# Designing a Minibinder for a DUF2591 Domain-Containing Protein

The binder covers a surface of the DUF2591 domain-containing protein where helices lie beside an exposed strand edge, forming an aromatic patch bordered by charged loops. The 94-residue minibinder lays its first helix across the patch and pairs its first strand with that edge.

Target sequence: MTSKPISTSQLTGIALAYAVGHAMQRPMEILPSEYGSGPRLFVIETHGLRPFRPDRDPGEAWALFCRYGQQARLELHFHYNGASCLQAGIRTGHTADRMVTAGLRAMVTHLHGQAIEIPIQLLDTEQQEGAA

Starting binder: SEIVEANLDEEEQEVFSRIMQKLMKAQMLLSSTSDPEVRKRLRLLMRRLMKRLKGIVNKPEEEKEDIEEEEDLSLSLHIDFEDKNYSFVIRIKN

Folding the sequences together gives this model.
């Protein structure tokens, strides 16, 4: 699997979801979509695969924030005008258009660091250009 | 001032969590649309959800129990909405 180091502050969408699972050291699988566009992400559990979508499922994201928020000393900042700003308990903050994105970036930074390897199949064209 | 420690019991934490999930969903939808009418309706929904959150944390003082001496098992939440700032410190249990 070909991967590229991506700055945690630039992660979004499924790449961010992958980074979260990877930083949590969860075994995962990436499967193609038959009727959608792009790959699907799963965590491997005792009784099978479970879809892993913290990047776009508010329930999954909130559960992660509650479980790991104390460890990471998350400070979640919510703005209604389509802008979100998160200041994590570490000295670096993350900003995004959504609290889900900002909070997950802060979790990845705390658990792993400021950059993380992402399979290129999860990156958009702009993020892949440095691979050539 | 406006910041109140939120020592929510288990039932209140569950309700708070459900409202937060809806608020985060509304924010995701708001960031995904440029339709002014959809955006207006989403903002009204978010305003209503905010009122519910405030109602949960602004309970009477007689319900304020001893704060457990647990080590920093809290989540800080700051909400900036329509020139108003809200800050919550929520005790989260596994």
């Amino acid at each position: 699997m070909t991967s590229k180091p991506i700055s945690t502050s630039q992660l979004t969408g499924i790449a961010l979801a992958y980074a979260v699972g990877h930083a949590m050291q969860r075994p995962m699988e990436i499967l193609p979509s038959e009727y959608g566009s792009g790959p699907r992400l799963f965590v491997i559990e005792t009784h099978g695969l479970r879809p892993f979508r913290p990047d776009r499922d508010p329930g999954e994201a909130w559960a992660l924030f509650c479980r790991y928020g104390q460890q990471a000393r998350l400070e979640l900042h919510f703005h209604y005008n389509g802008a979100s700003c998160l200041q994590a308990g570490i000295r670096t903050g993350h900003t995004a258009d959504r609290m889900v994105t900002a909070g997950l970036r802060a979790m990845v930074t705390h658990l792993h660091g400021q950059a993380i390897e992402i399979p290129i199949q999860l990156l958009d064209t702009e993020q892949q250009e440095g691979a050539a | 001032s406006e910041i109140v420690e939120a020592n929510l019991d288990e039932e209140e934490q569950e309700v708070f969590s459900r409202i937060m999930q809806k608020l985060m969903k509304a924010q995701m939808l708001l960031s995904s649309t440029s339709d002014p009418e959809v955006r207006k309706r989403l903002r009204l929904l978010m305003r209503r959800l905010m009122k519910r959150l405030k109602g949960i944390v602004n309970k009477p003082e007689e319900e304020k129990e001893d704060i457990e001496e647990e080590e920093d098992l809290s989540l800080s939440l700051h909400i900036d909405f329509e020139d108003k700032n809200y800050s919550f410190v929520i005790r989260i249990k596994n």

All structures and binding effects here are computed predictions, not measurements. Mutations always refer to the binder, and each mutant is built from, and compared with, the best design so far.

## 1. Q21F/L73F

Binder Q21, in the first helix, touches target P58, G59 and W62, while binder loop residue L73 meets target Q70. Is Q21F/L73F predicted to be a poorer binder than the start?

Result: Yes, far poorer, and it is dropped. F73 adds target F65, C66 and G69, but F21 keeps only G59. A ring may fit badly at position 21, though neither mutation is tested alone.

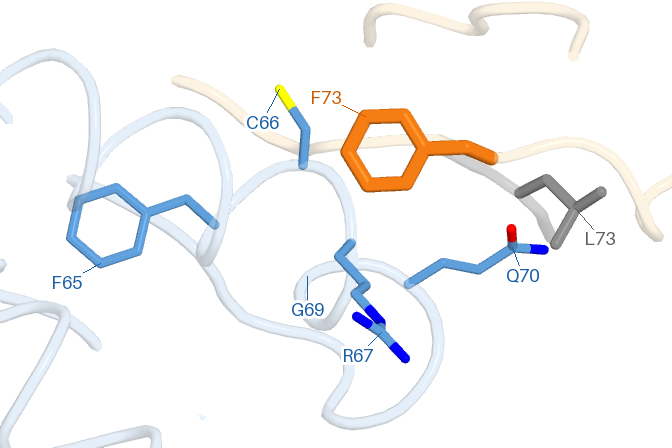
L73F near target F65, C66, G69 and Q70, with the old side chain gray, the new one orange and target residues blue. Here and below, any dashes link polar atoms that lie close in one sampled model; some don't hold up in repeat predictions, and the text doesn't count them.

## 2. M20W/R43E

Binder M20 rests against target W62, and R43, in the binder's second helix, against target N81. Is binding expected to be worse after M20W/R43E?

Result: No, about the same, so the starting design stays. W20 additionally reaches target P58, F65 and M99, while E43 has no lasting contact. Binder S17 and M24 each lose an interaction with target W62, perhaps offsetting the gain.

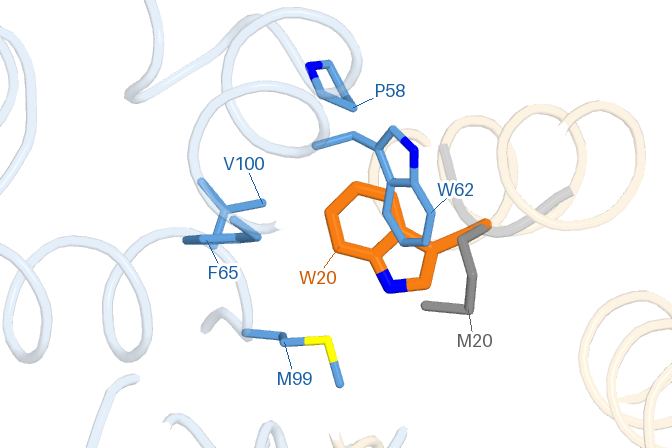
M20W beside target P58, W62, F65 and M99.

## 3. Q27F/L30H

In the binder's first helix, Q27 touches target F78 and R98 and hydrogen-bonds to S84 and the H79 and M99 backbones. Binder L30 grazes target Y80 and G82. Would the predictions prefer Q27F/L30H?

Result: No, the starting design is predicted to bind better and is retained. H30 meets target Y80 and F27 meets target F78, H79 and M99, but losing glutamine's hydrogen bonds plausibly costs more.

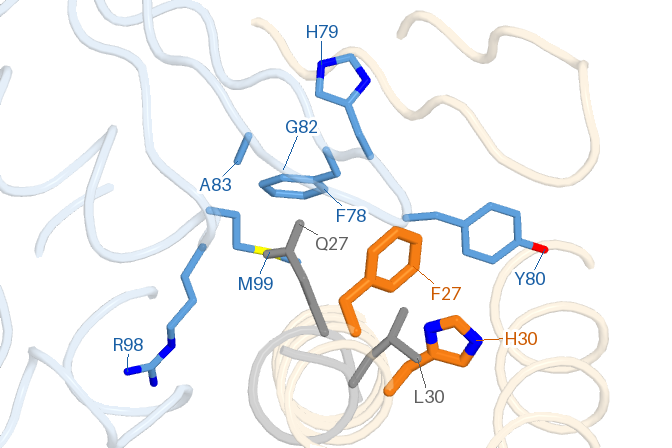
Q27F/L30H near target F78, H79, Y80 and M99.

## 4. M24W/L75W

Binder M24 nestles among target P58, W62, M99 and V100, and L75, on the binder's first strand, touches target W62 and L76. With M24W/L75W, would the modeled binder hold more firmly?

Result: No, much less firmly in the prediction, and the pair is discarded. W75 adds target F65, C66 and G69, but W24 trades its pocket for target F78, G82, D97 and R98. The pocket may be too tight for tryptophan.

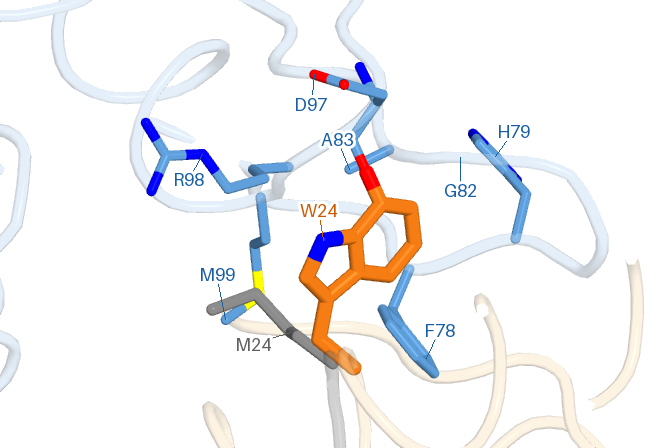
M24W near target F78, G82, D97 and R98, with the old binder superimposed on the new pose.

## 5. F16Q/Q27R

In the first helix, binder F16 leans on target W62, while binder Q27 makes its hydrogen bonds beside target F78. Is F16Q/Q27R likely to improve, impair or maintain binding?

Result: It is predicted to impair binding severely and is set aside. The binder cannot be placed reliably, so its contacts are unknown. Losing an aromatic contact and crowding a positive charge near target R98 are both possible causes.

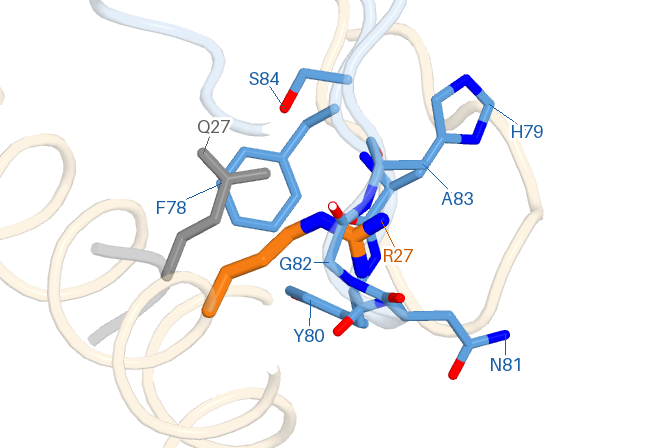
Q27R overlaid on the earlier design's pose, near target F78, H79 and S84.

## 6. D83G/K84M

Binder D83 lies in a loop and K84 begins the second strand, and neither holds a target contact. Is D83G/K84M predicted to be a poorer binder?

Result: No, a better one in the prediction, and both mutations carry forward. Neither new residue engages the target, although binder M20, M24 and M28 gain target F78, F65 and V100, respectively. The contacts offer no direct explanation; glycine might ease the turn between the strands.

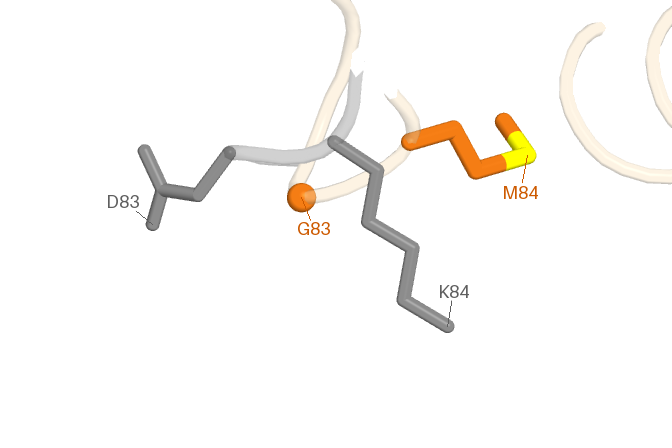
D83G/K84M, with no target residue close enough to draw.

## 7. Q27W/H78L

Binder Q27 now hydrogen-bonds to the backbones of target G82 and M99. Binder strand residue H78 pairs with target L76 and F78 and touches H77. Is binding expected to be worse after Q27W/H78L?

Result: Yes, far worse, and the mutant is dropped. L78 preserves those strand contacts, while W27 lies against target F78 and H79 without hydrogen bonds. Suspicion again falls on replacing Q27.

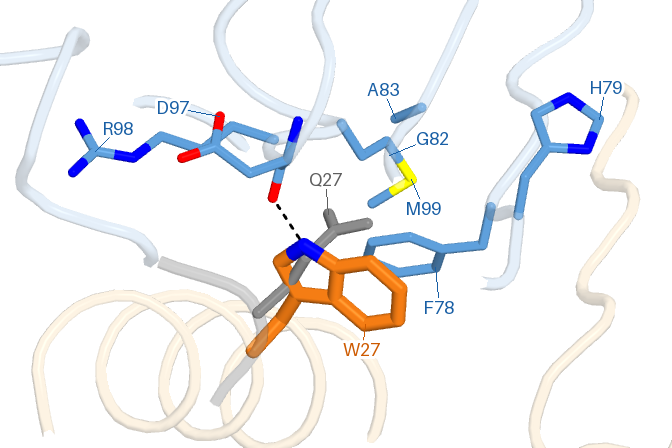
Q27W near target F78, H79, G82 and M99.

## 8. S17D/M28D

Along the first helix, binder S17 hydrogen-bonds to target W62, and binder M28 touches target R56, P58, R98 and V100. Would the predictions prefer S17D/M28D to the best design so far?

Result: No, neither is predicted to bind better, so nothing changes. D17 keeps the hydrogen bond, and D28 forms a salt bridge with target R98. That may compensate for reduced packing and for the bonds to R98 that binder S31 and S32 lose.

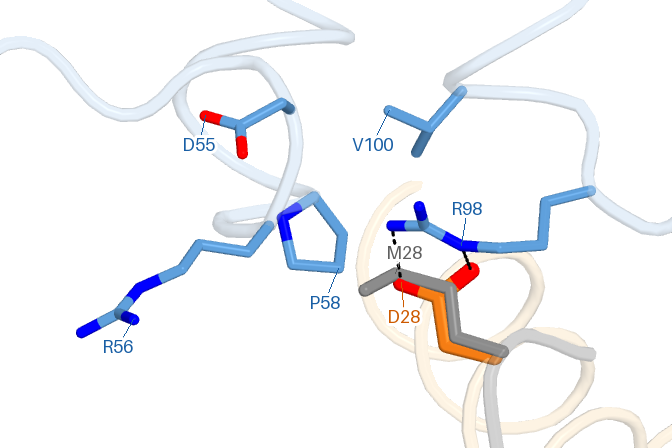
M28D near target R56, P58, R98 and V100.

## 9. S17F/M28V

Binder S17 again starts against target W62, and binder M28 among target R56, P58, R98 and V100. Would S17F/M28V give a firmer modeled hold?

Result: No, a far weaker predicted hold, and it is discarded. F17 touches target G59 and W62 without a hydrogen bond, and binder Q21 loses both of those neighbors. V28 retains only target R98. Crowding at 17 and uncompensated loss of packing at 28 could each contribute.

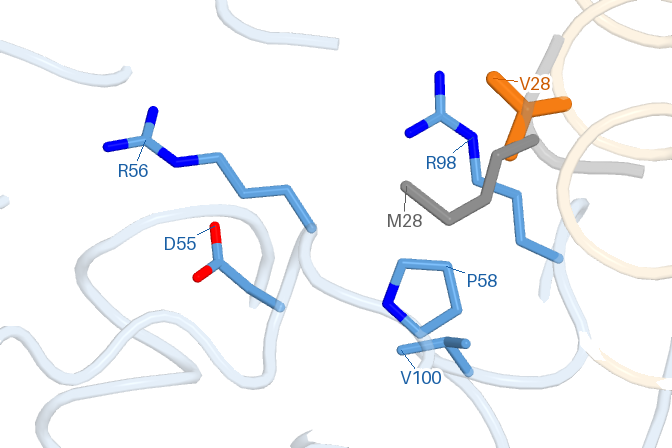
M28V near target R56, P58, R98 and V100.

## 10. S17D/S31A

Binder S17 bonds to target W62; farther along the helix, binder S31 touches target D97 and hydrogen-bonds to R98. Is S17D/S31A likely to improve, impair or maintain binding?

Result: Predicted binding is maintained, and the mutant is not adopted. D17 still bonds to target W62, and A31 still touches target D97. The bonds from binder S31 and S32 to target R98 disappear, suggesting that they contribute little.

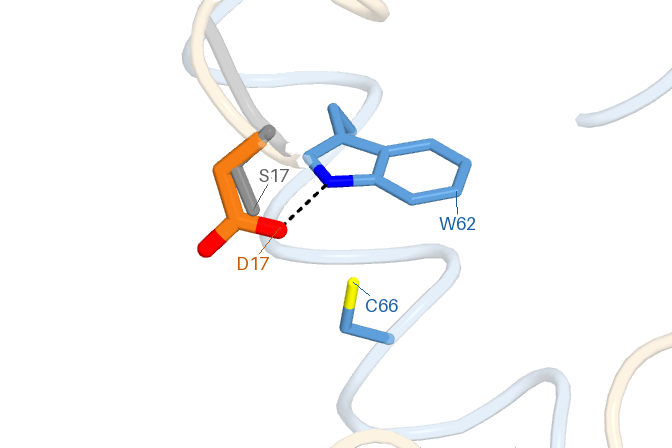
S17D beside target W62 and C66.

## 11. K25M/I79Q

Binder helix residue K25 touches target P58, and binder strand residue I79 touches target F78. Is K25M/I79Q predicted to be a poorer binder?

Result: Yes, poorer, so it is left behind. M25 keeps its contact, but Q79 disengages and the binder shifts. A polar amide probably suits the surroundings of target F78 less well than isoleucine does.

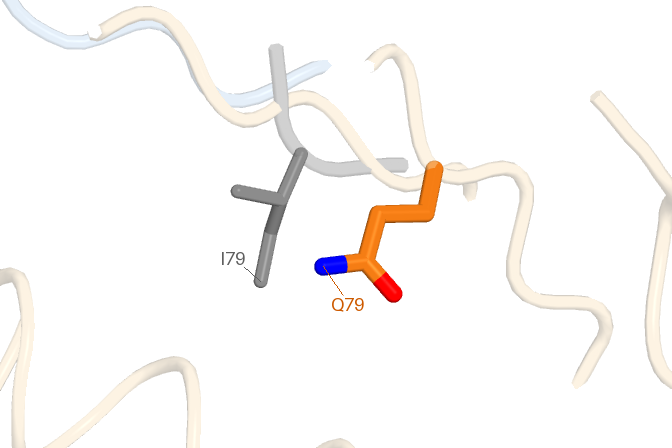
I79Q with the old binder superimposed on the new pose and no target residue close enough to draw.

## 12. Q21I/S31A

Binder Q21 lies over target P58, G59 and W62, and binder S31 meets target D97 and R98. Is binding expected to be worse after Q21I/S31A?

Result: No, about the same, and the best design so far stands. I21 covers the same target residues as glutamine, and A31 keeps target D97. Position 21 apparently does not need a polar group.

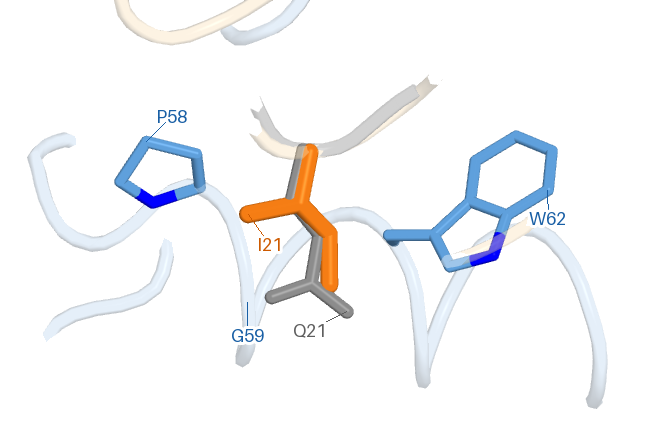
Q21I beside target P58, G59 and W62.

## 13. Q21I/L77I

Binder Q21 contacts target P58, G59 and W62, while L77, in the binder's first strand, contacts target L76 and F78. Would the predictions prefer Q21I/L77I?

Result: Yes, it is predicted to bind better, and both mutations are kept. The isoleucines retain those partners, binder M24 gains target F78, and binder S74 forms a backbone bond with target Q70. Since Q21I/S31A is neutral, the strand-favoring isoleucine at 77 may be what helps, but it is never tested alone.

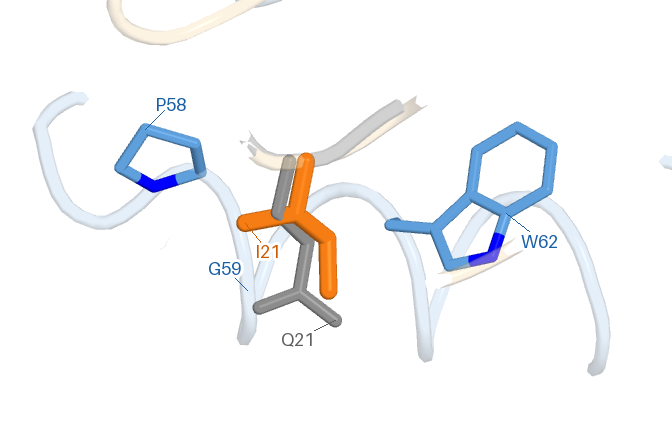
Q21I with target P58, G59 and W62.

## 14. R43H/I90F

Binder R43 now has no lasting target contact, while I90, in the binder's second strand, touches target W62. With R43H/I90F, would the modeled binder hold more firmly?

Result: No, less firmly in the prediction, and it is dropped. H43 reaches target Y80 and F90 adds target C66, but binder M20 and M24 lose target F78. The larger ring may disturb how the first helix sits.

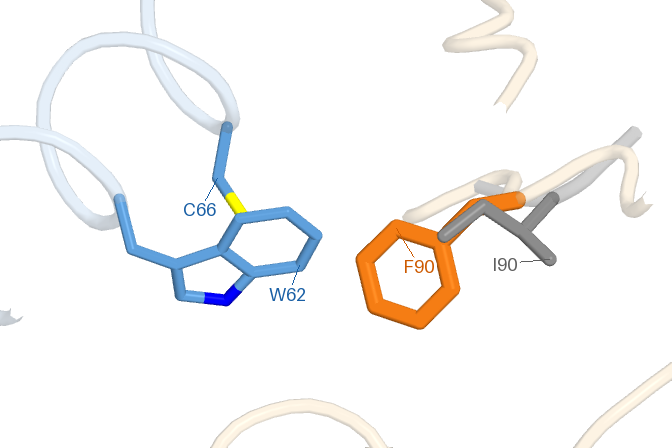
I90F near target W62 and C66.

## 15. E65V/I92E

In the binder's loops, E65 has no stable target partner, while I92 touches target C66 and bonds through its backbone to target Q70. Is E65V/I92E likely to improve, impair or maintain binding?

Result: It is predicted to impair binding and is not kept. E92 preserves the backbone bond but loses target C66, a nonpolar contact for which a charged side chain is probably ill suited.

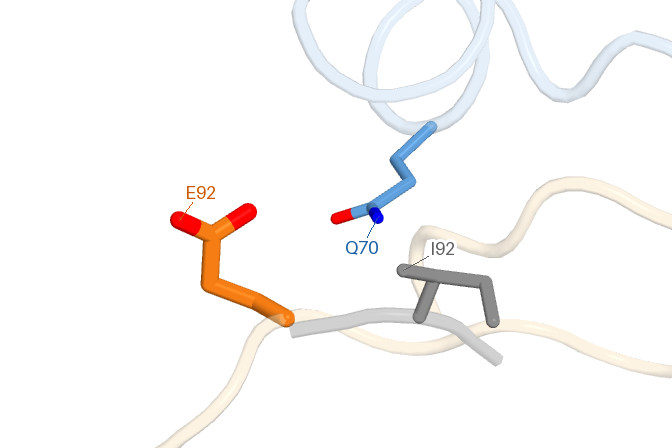
I92E near target Q70, with the old binder superimposed on the new pose.

## 16. S76T/H78Q

Binder S76 and H78 pair with the backbone of target L74, L76 and F78; the histidine also touches target E75 and H77. Is S76T/H78Q predicted to be a poorer binder?

Result: No, an equivalent one, and it is not adopted. T76 picks up target E75 as Q78 releases it. The backbone pairing survives, which likely explains the tolerance.

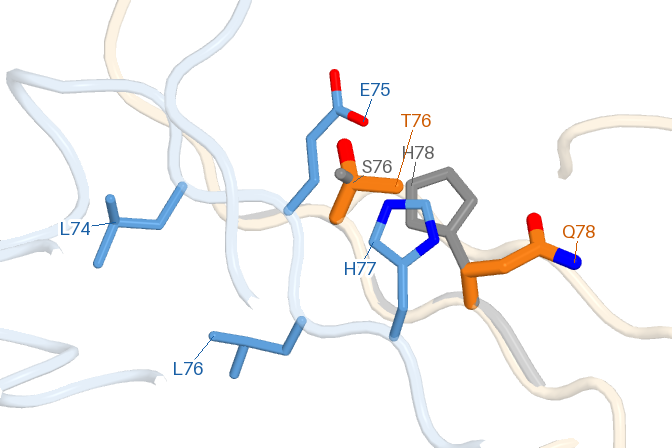
S76T/H78Q along target L74, E75, L76 and H77.

## What this target wants from a binder

The best design overall carries Q21I/L77I/D83G/K84M and is predicted to bind far better than the start, with a confidently modeled interface.

Final binder: SEIVEANLDEEEQEVFSRIMIKLMKAQMLLSSTSDPEVRKRLRLLMRRLMKRLKGIVNKPEEEKEDIEEEEDLSLSIHIDFEGMNYSFVIRIKN

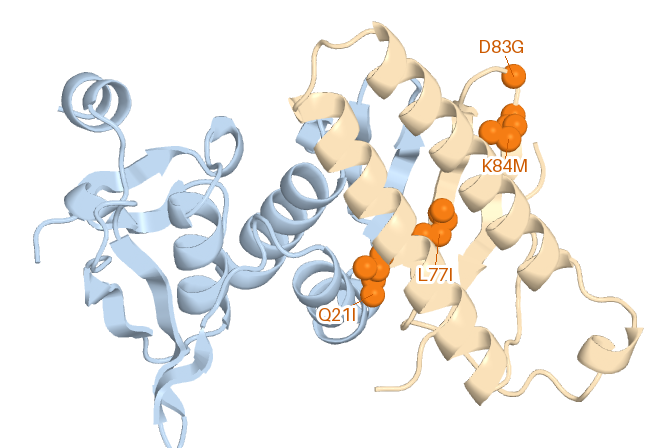
The final complex, with the target pale blue, the binder pale orange and side chains that differ from the start as orange spheres.

Because mutations come in pairs, lessons about single positions are inferences. The predictions favor a nonpolar helix face, binder F16, M20, I21 and M24, over target P58, W62 and F78. They also favor a small hydrogen-bonding residue at binder position 17 and glutamine at 27 to reach the target backbone. Position 28 accepts methionine for packing or aspartate to pair with target R98.

Along the binder's strand, the predictions favor intact backbone pairing at 76, 78 and 80, supported by aliphatic side chains at 75, 77, 79, 90 and 92, with G83 and M84 together outside the interface. They disfavor mutants that put aromatic rings at 17, 21, 24, 27 or 90, or polar groups at 16, 79 or 92, even when new contacts appear elsewhere.